# Designing a minibinder for a bacterial abasic site processing protein

The target is the abasic site processing protein from Verrucomicrobia subdivision 6.

Target sequence: MADLRWGLIPSWAKDSKIGVQCINARAETVSEKPSFREAFQKRRCLVPADGFWEWETMGKKKIPWKFARPDGELFCLAGLWESWMSEGEPLETFTIITTSPNELVRSVHDRMPVILAPGEGEIWLEGGGQDLLKPAPNDYLIKAAPQPNQLTEGCFDFMDNVSPI

Starting binder: MPRFPRDAARLVVIIQREDGTYYVRFARRRPDDPGRIDTFADKRHRRNHPAALELLERVLAFFERNMRGRAGEEAKRELREALRRLR

The predicted pose of the binder on its target:
């Protein structure tokens, strides 16, 4: 089974570098932006998740917060995908659509992912429009500090610098 | 910007094709290498396989409760097939 890379590369791109700029797509412009508009019409996806992270900037430090359902229940994020040809090999990539934050997330960051309510996932896949691309209700999620296992295995062990690789 | 845990074994993506059919992919993000293709089934990445199985089983159960239309039935069929291949 092939993997999908986060960081959408439009089918018209000449190289993969634009994908770094396309890990998120802003709901306010997604239907019109050249990077996203074709996928918005034709190549939608759902991203089931049990939570997401945002980093709060406090001076020179960044504090990670996890947002999740109170019971740890899954929820679906709205996404788009593309197939891009890399040297004769297809590369499938995706982006997560973001919107303005609800009051809970606003205390940490100025964006949040679009979360689809139960039943909205199928509407989204079948061509549902801009009215689905809104912040979740203020009480839909809770904010919690990260669990140590998820952070110590993750991004912080890369020395915060991608240049050596 | 929202961030997910660093490994695609924690994410499943349900993709609608242009012909209206559906398929399932494991989603991976490498924060330090956006230009590389990661494969979930590669032997070098198999240590995340049990976590991917657990998440995929949770996703299937979630869809059995919540997705009841044609899109939902096709996605569930693909999820069951993916589970069979990984088990």
């Amino acid at each position: 089974m092939a993997d999908l890379r986060w960081g959408l590369i439009p089918s018209w791109a000449k190289d993969s570098k634009i994908g770094v700029q396309c890990i998120n797509a802003r709901a306010e412009t997604v239907s019109e932006k050249p990077s996203f508009r074709e996928a918005f019409q034709k190549r939608r996806c759902l991203v089931p998740a049990d939570g997401f992270w945002e980093w709060e900037t406090m001076g020179k430090k960044k504090i990670p917060w996890k947002f999740a359902r109170p019971d740890g229940e899954l929820f679906c994020l709205a996404g788009l995908w593309e197939s891009w040809m890399s040297e004769g090999e297809p590369l499938e990539t995706f982006t997560i659509i973001t919107t303005s934050p609800n009051e809970l997330v606003r205390s940490v960051h100025d964006r949040m992912p679009v979360i689809l309510a139960p039943g909205e996932g199928e509407i989204w896949l079948e061509g549902g429009g801009q009215d689905l691309l809104k912040p979740a209700p203020n009480d839909y999620l809770i904010k919690a500090a990260p669990q140590p296992n998820q952070l110590t295995e993750g991004c912080f062990d890369f020395m915060d610098n991608v240049s050596p690789i | 910007m929202p961030r997910f845990p660093r490994d695609a074994a924690r994410l499943v993506v349900i993709i609608q094709r242009e012909d209206g059919t559906y398929y399932v992919r494991f989603a991976r993000r490498r924060p330090d290498d956006p230009g590389r293709i990661d494969t979930f089934a590669d032997k070098r990445h198999r240590r995340n396989h049990p976590a991917a199985l657990e998440l995929l089983e949770r996703v299937l159960a979630f869809f059995e409760r919540n997705m009841r239309g044609r899109a939902g039935e096709e996605a569930k069929r693909e999820l069951r097939e993916a589970l069979r291949r990984l088990r």

All structures and binding outcomes here are computed predictions, with no laboratory measurements behind them.

## Round 1

What does R6K/Q16R do to the starting binder, the first parent?

Result: It ranks higher and becomes the parent, the best design so far. In the binder's first strand, R16 keeps the glutamine's backbone hydrogen bonds to target R44 and W81 and still rests against L125, but loses a hydrogen bond to that leucine's backbone. Loop position 6 stays off the target. Arginine may suit the nearby acidic target residue E126, though these contacts do not explain the gain.

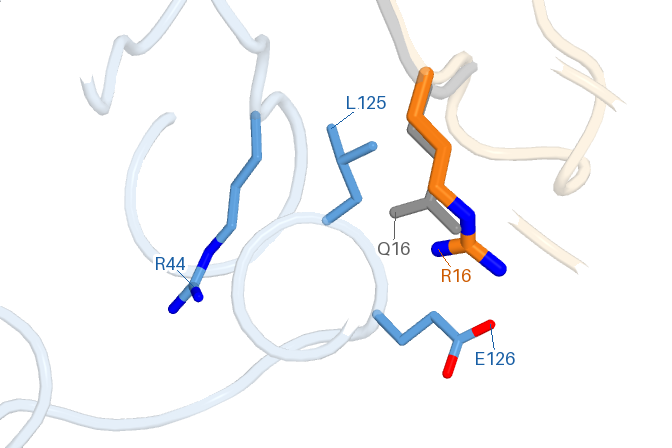
Q16R beside target R44, L125 and E126, with the old side chain gray, the new one orange and target residues blue. Throughout, dashed lines are the polar contacts of just the one model drawn; the text follows the consensus of the predictions, so the two can differ.

## Round 2

How does I14L/R30P, in the first strand and a loop, compare?

Result: Predicted binding is improved, and both changes carry forward. L14 keeps the backbone pairing with target L46, while its side chain moves from target P48 to L46. P30 meets target W6 and I23, where arginine had no lasting contact. The binder repositions, and either new nonpolar contact could contribute.

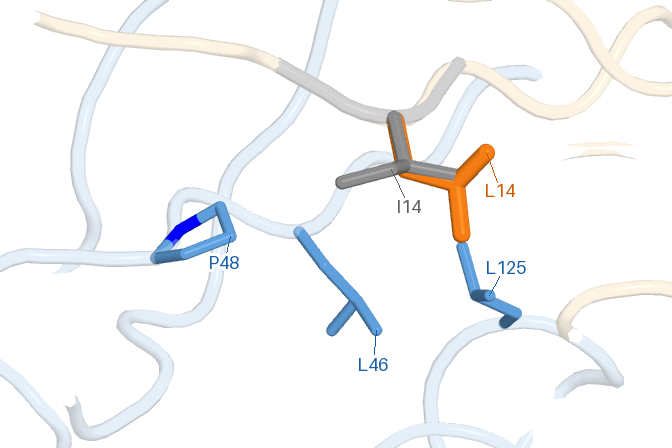
I14L with target L46, P48 and L125.

## Round 3

What follows from R25A/N66H, in the second strand and first helix?

Result: Predicted binding is essentially unchanged, so the parent stays. A25 gives up a salt bridge to target E92 and lies against A2 and D3 instead of L4. H66 hydrogen-bonds to target E73, and new backbone bonds form to target A2 and W6. These gains may offset the loss.

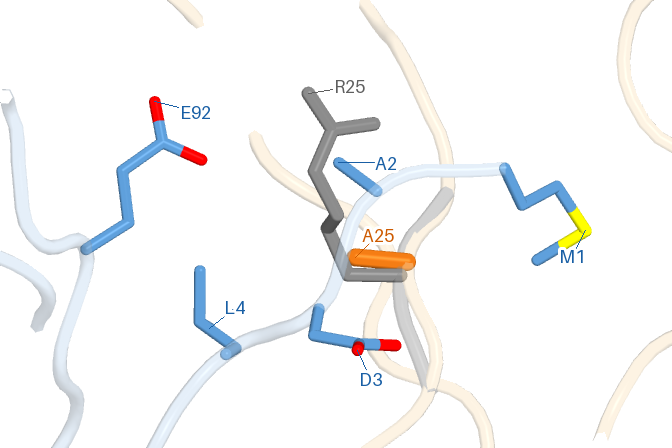
R25A with target M1 through L4 and E92.

## Round 4

How does F4L/R25Y fare, in the opening loop and second strand?

Result: It underperforms in silico and is dropped. L4 loses the phenylalanine's contacts with target W6 and A49. Y25 lies along target A2 to L4 and trades the E92 salt bridge for a hydrogen bond, while binder Y23 lets go of E92. Alanine also removed that salt bridge without a net penalty, so its loss is an incomplete explanation.

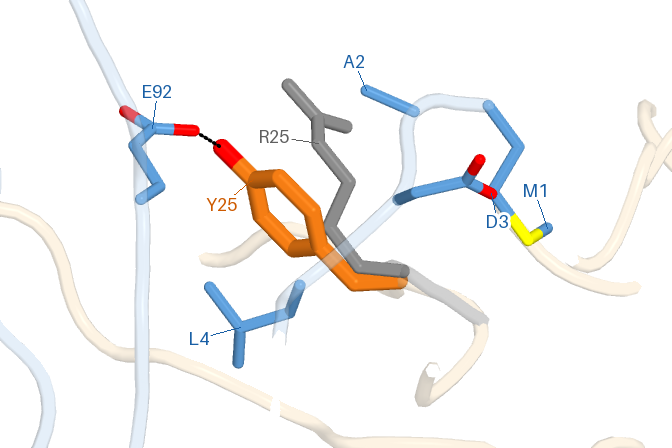
R25Y with target M1 through L4 and E92.

## Round 5

What does R3K/F4H do in the opening loop?

Result: Predicted affinity holds about level, and the parent remains. K3 loses the arginine's backbone bond to target W53 and its contact with W55, while H4 leaves target W6 and A49. These loop contacts appear dispensable, or else are offset as binder L11 reaches target F156.

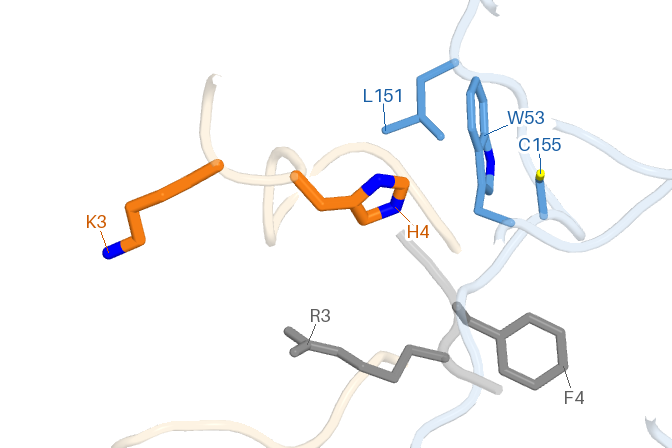
F4H and R3K with target W53, L151 and C155, the old binder overlaid on the new pose.

## Round 6

What about two loop valines, F4V/P31V?

Result: The design ranks about the same and is not kept. V4 loses target W6 and A49, and position 31 has no persistent contact either way. This parent seems not to need an aromatic ring at position 4.

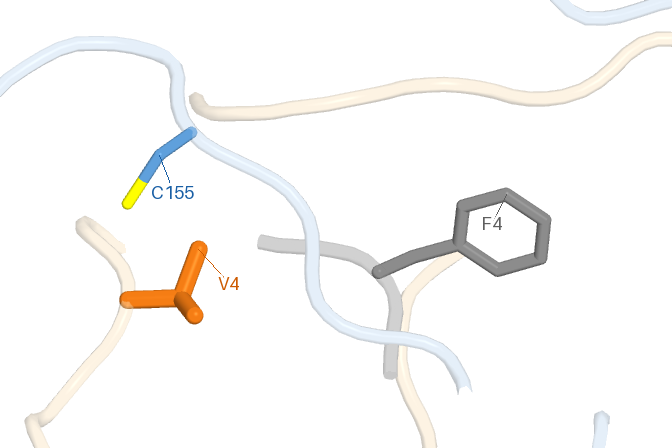
F4V with target C155, the old binder overlaid on the new pose.

## Round 7

How does the loop pair K6L/R68P compare with the parent?

Result: It outperforms in silico and takes over as parent. Position 6 remains off the target, and P68 only grazes target E122, losing the arginine's backbone hydrogen bond. As the binder resettles, its F4, L11 and R29 gain contacts with target D3, F156 and C155, respectively. Proline may stiffen the loop between the helices, but neither change is tested alone.

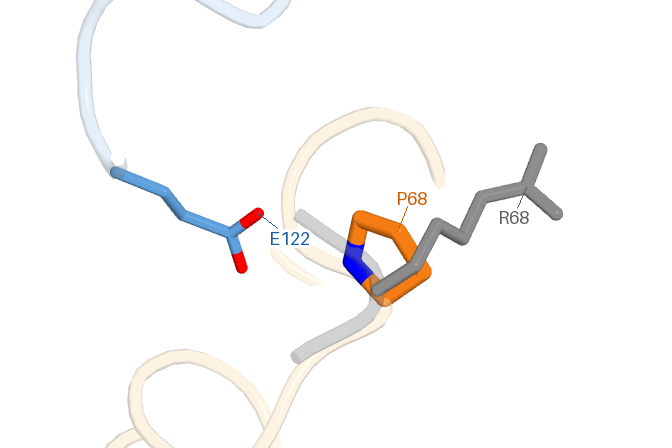
R68P with target E122.

## Round 8

What happens with F4L/F62Y, in the opening loop and first helix?

Result: Predicted binding is weaker, so the parent stands. L4 loses the backbone bond to target M1 and the contact with D3. Y62 keeps target L74, F75 and C76 and adds E73, but its hydroxyl may be a poor match for this largely nonpolar patch.

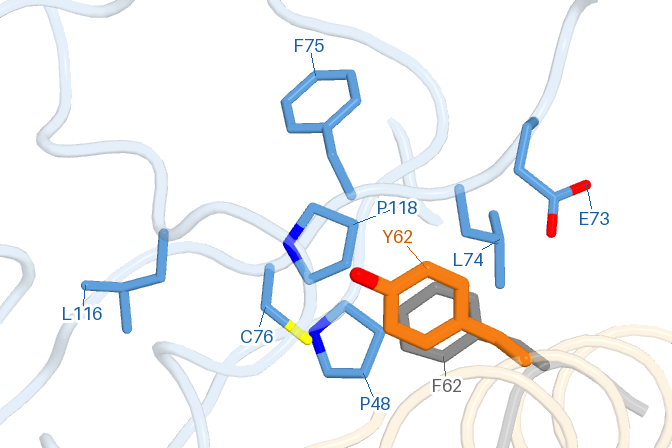
F62Y with target P48, E73 through C76, L116 and P118.

## Round 9

What if the tyrosine comes with a different loop change, as I37L/F62Y?

Result: This design ranks lower and is set aside. Position 37 has no stable target contact before or after. Y62 retains target L74 and C76 but loses F75. The shared tyrosine is the likelier cause, although an indirect effect of L37 remains possible.

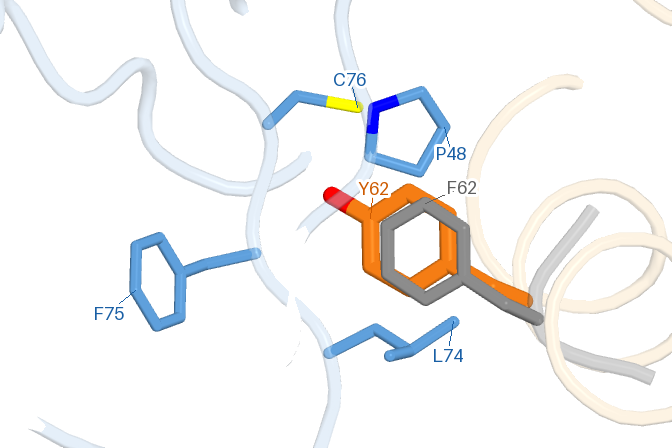
F62Y with target P48, L74, F75 and C76.

## Round 10

What is the effect of two charge reversals, R16E/R65E, in the first strand and first helix?

Result: Predicted affinity is far lower, and the pair is discarded. In the current parent, R16 forms a salt bridge with target E126 and R65 forms one with target E73. Neither glutamate holds on to the target, and position 16 loses even its backbone bonds. Repulsion from those acidic partners plausibly displaces the binder.

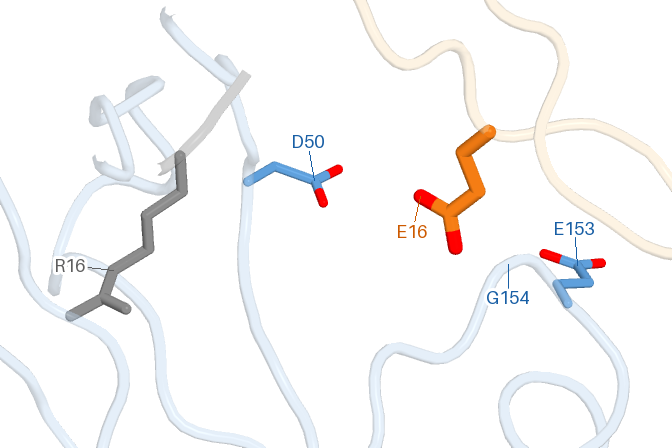
R16E with target D50, E153 and G154, the old binder overlaid on the new pose.

## Round 11

How does Y23T/M67R fare, in the second strand and the loop between the helices?

Result: Predicted binding is sharply reduced, leaving the parent in place. T23 loses the tyrosine's hydrogen bond to target E92. R67 loses the methionine's contacts with target L46 and E122. A charged group probably fits poorly against that leucine, though the shorter threonine may share the blame.

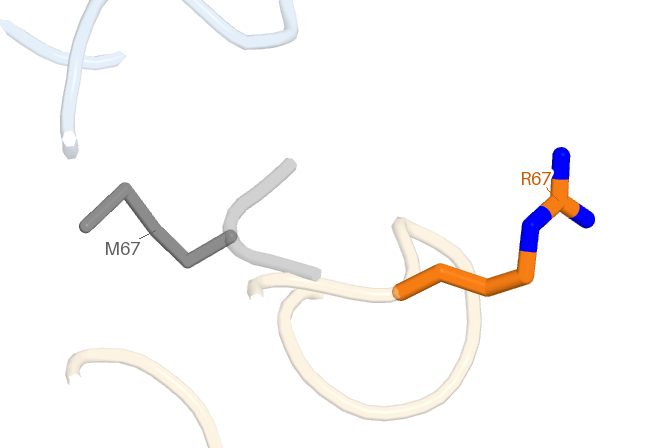
M67R, the old binder overlaid on the new pose, with no target residue near enough to draw.

## Round 12

What does Y23W/R58K do, in the second strand and first helix?

Result: There is no clear difference in predicted binding, and the parent stays. W23 loses target E92. K58 loses the salt bridge to target D50 and the hydrogen bond to G72, and only brushes L74 and C155. These polar bonds seem individually dispensable here, while lysine preserves a positive charge in the region.

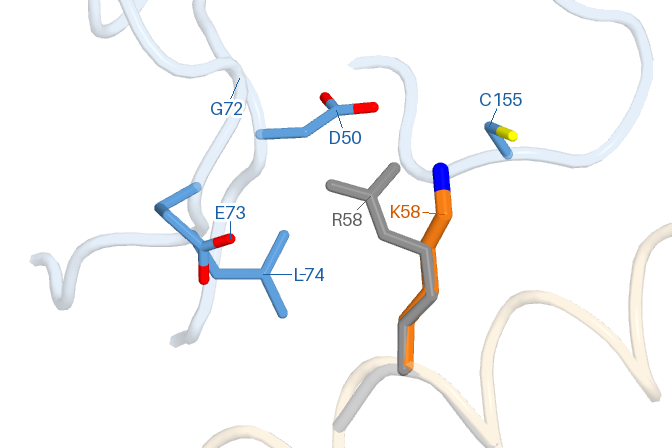
R58K with target D50, G72, E73, L74 and C155.

## Round 13

How do two aliphatic changes, I15V/R58I, compare?

Result: The design ranks far lower and is not carried forward. In the first strand, the shorter V15 keeps target W81 but no longer reaches L4. I58 keeps target L74 but loses D50 and G72. Lysine lost those bonds too, so the missing charge, beta branching within a helix, or V15 may account for the difference.

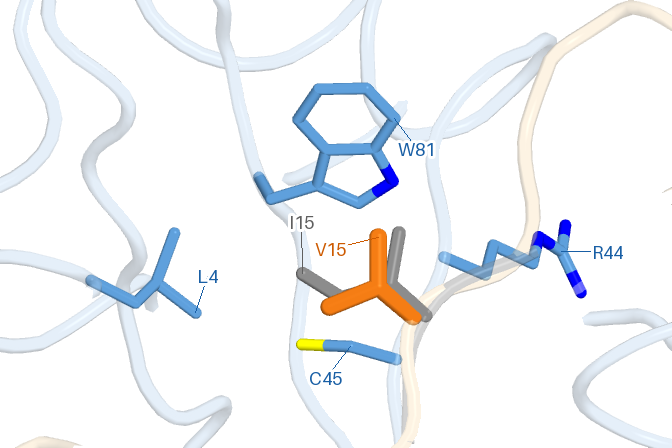
I15V with target L4, R44, C45 and W81.

## Round 14

What follows from V13G/F62I, in the first strand and first helix?

Result: Predicted binding is much weaker, so both changes are dropped. G13 loses the valine's contacts with target L4, C45 and V47, and binder R16 loses its backbone pairing with target R44. I62 still touches target L74, F75 and C76. Glycine likely leaves a gap and loosens the strand, though its effect is not isolated.

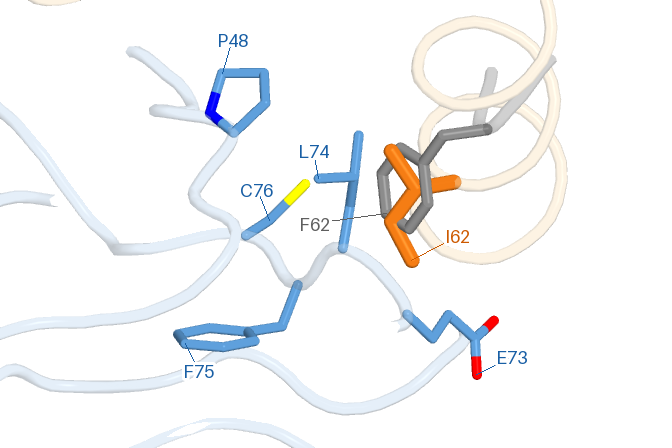
F62I with target P48 and E73 through C76.

## Round 15

What happens with E18A/R58V, in the turn after the first strand and in the first helix?

Result: It underperforms in silico by a wide margin, and the parent is retained. A18 loses the contact with target K42 and the salt bridge to R43. V58, like isoleucine, keeps only target L74. Removing charge opposite both a basic and an acidic patch may explain the drop.

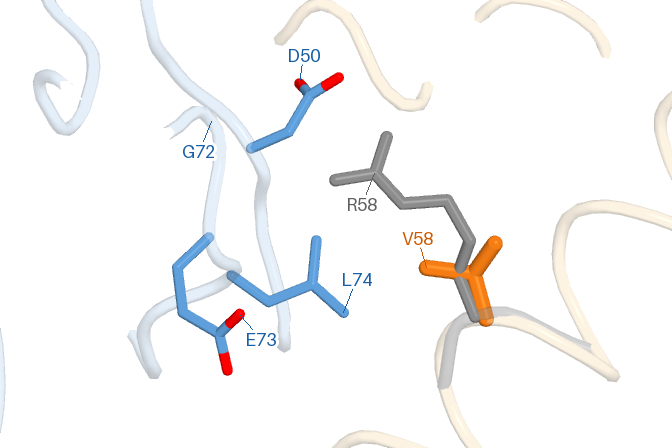
R58V with target D50, G72, E73 and L74.

## Round 16

How does the combination I15V/F62Y fare?

Result: Predicted affinity is lower, and the parent is kept. V15 again loses target L4, while Y62 retains target L74 through C76. Every design with Y62 has ranked lower, which suggests a preference for phenylalanine. The drop is smaller than with I15V/R58I, hinting that I58 contributes to that larger loss.

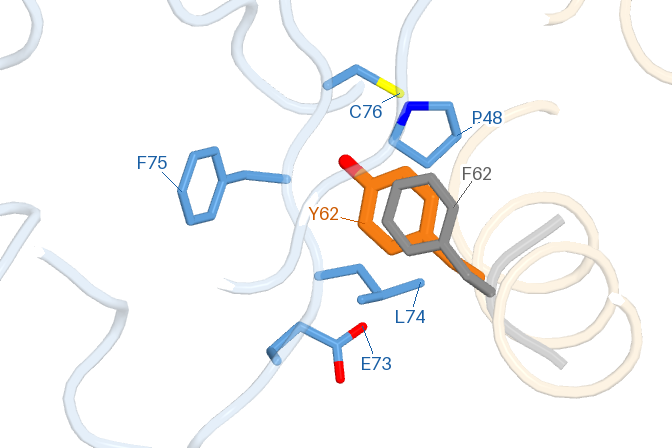
F62Y with target P48 and E73 through C76.

## Round 17

What does F26Y/P34A do, in the second strand and the following loop?

Result: Predicted binding is about unchanged, and the parent stays. Y26 preserves the backbone bond to target L4, which needs no particular side chain. A34 loses only the proline's glancing contacts with target W55 and M159.

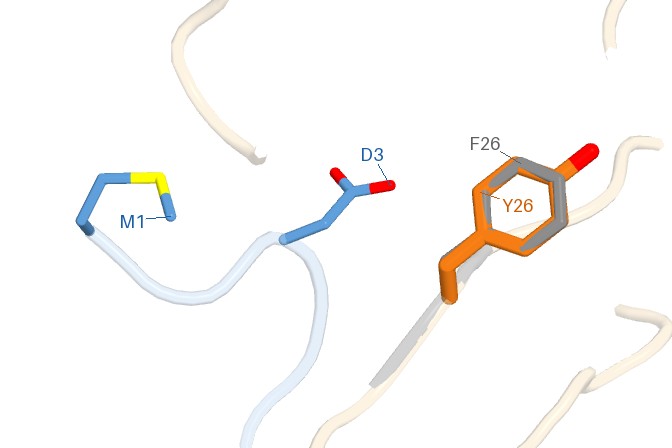
F26Y with target M1 and D3.

## The best design

The round 7 design ranks far higher than the start and has a confidently predicted interface. It carries R6L/I14L/Q16R/R30P/R68P.

Final binder: MPRFPLDAARLVVLIRREDGTYYVRFARRPPDDPGRIDTFADKRHRRNHPAALELLERVLAFFERNMPGRAGEEAKRELREALRRLR

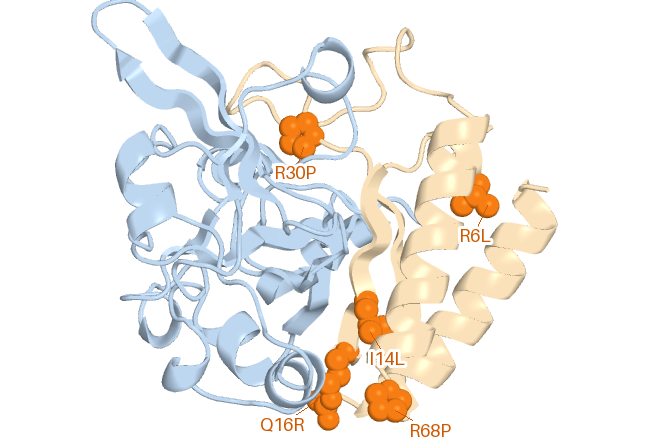
The final complex, with the target pale blue, the binder pale orange and side chains that differ from the start as orange spheres.

## What this target wants

Because the changes come in pairs, preferences at single positions are inferences. The predictions favor a binder strand that pairs its backbone with target R44 and L46 and presents nonpolar side chains: V13 against target L4, C45 and V47, L14 against L46 and L125, and I15 against L4 and W81. They also favor binder F62 on target L74 through C76, and M67 beside target L46.

Around this core, the favored charges complement the target: binder R16 faces E126, R65 faces E73, E18 faces R43, and arginine or lysine occupies position 58, in the region of D50. The best design also has loop prolines at 30 and 68, while binder positions 3, 26, 31 and 34 appear tolerant.

The predictions argue against acids at binder positions 16 and 65, smaller side chains at 13 and 15, alanine at 18, valine or isoleucine at 58, tyrosine at 62, and the combination Y23T/M67R.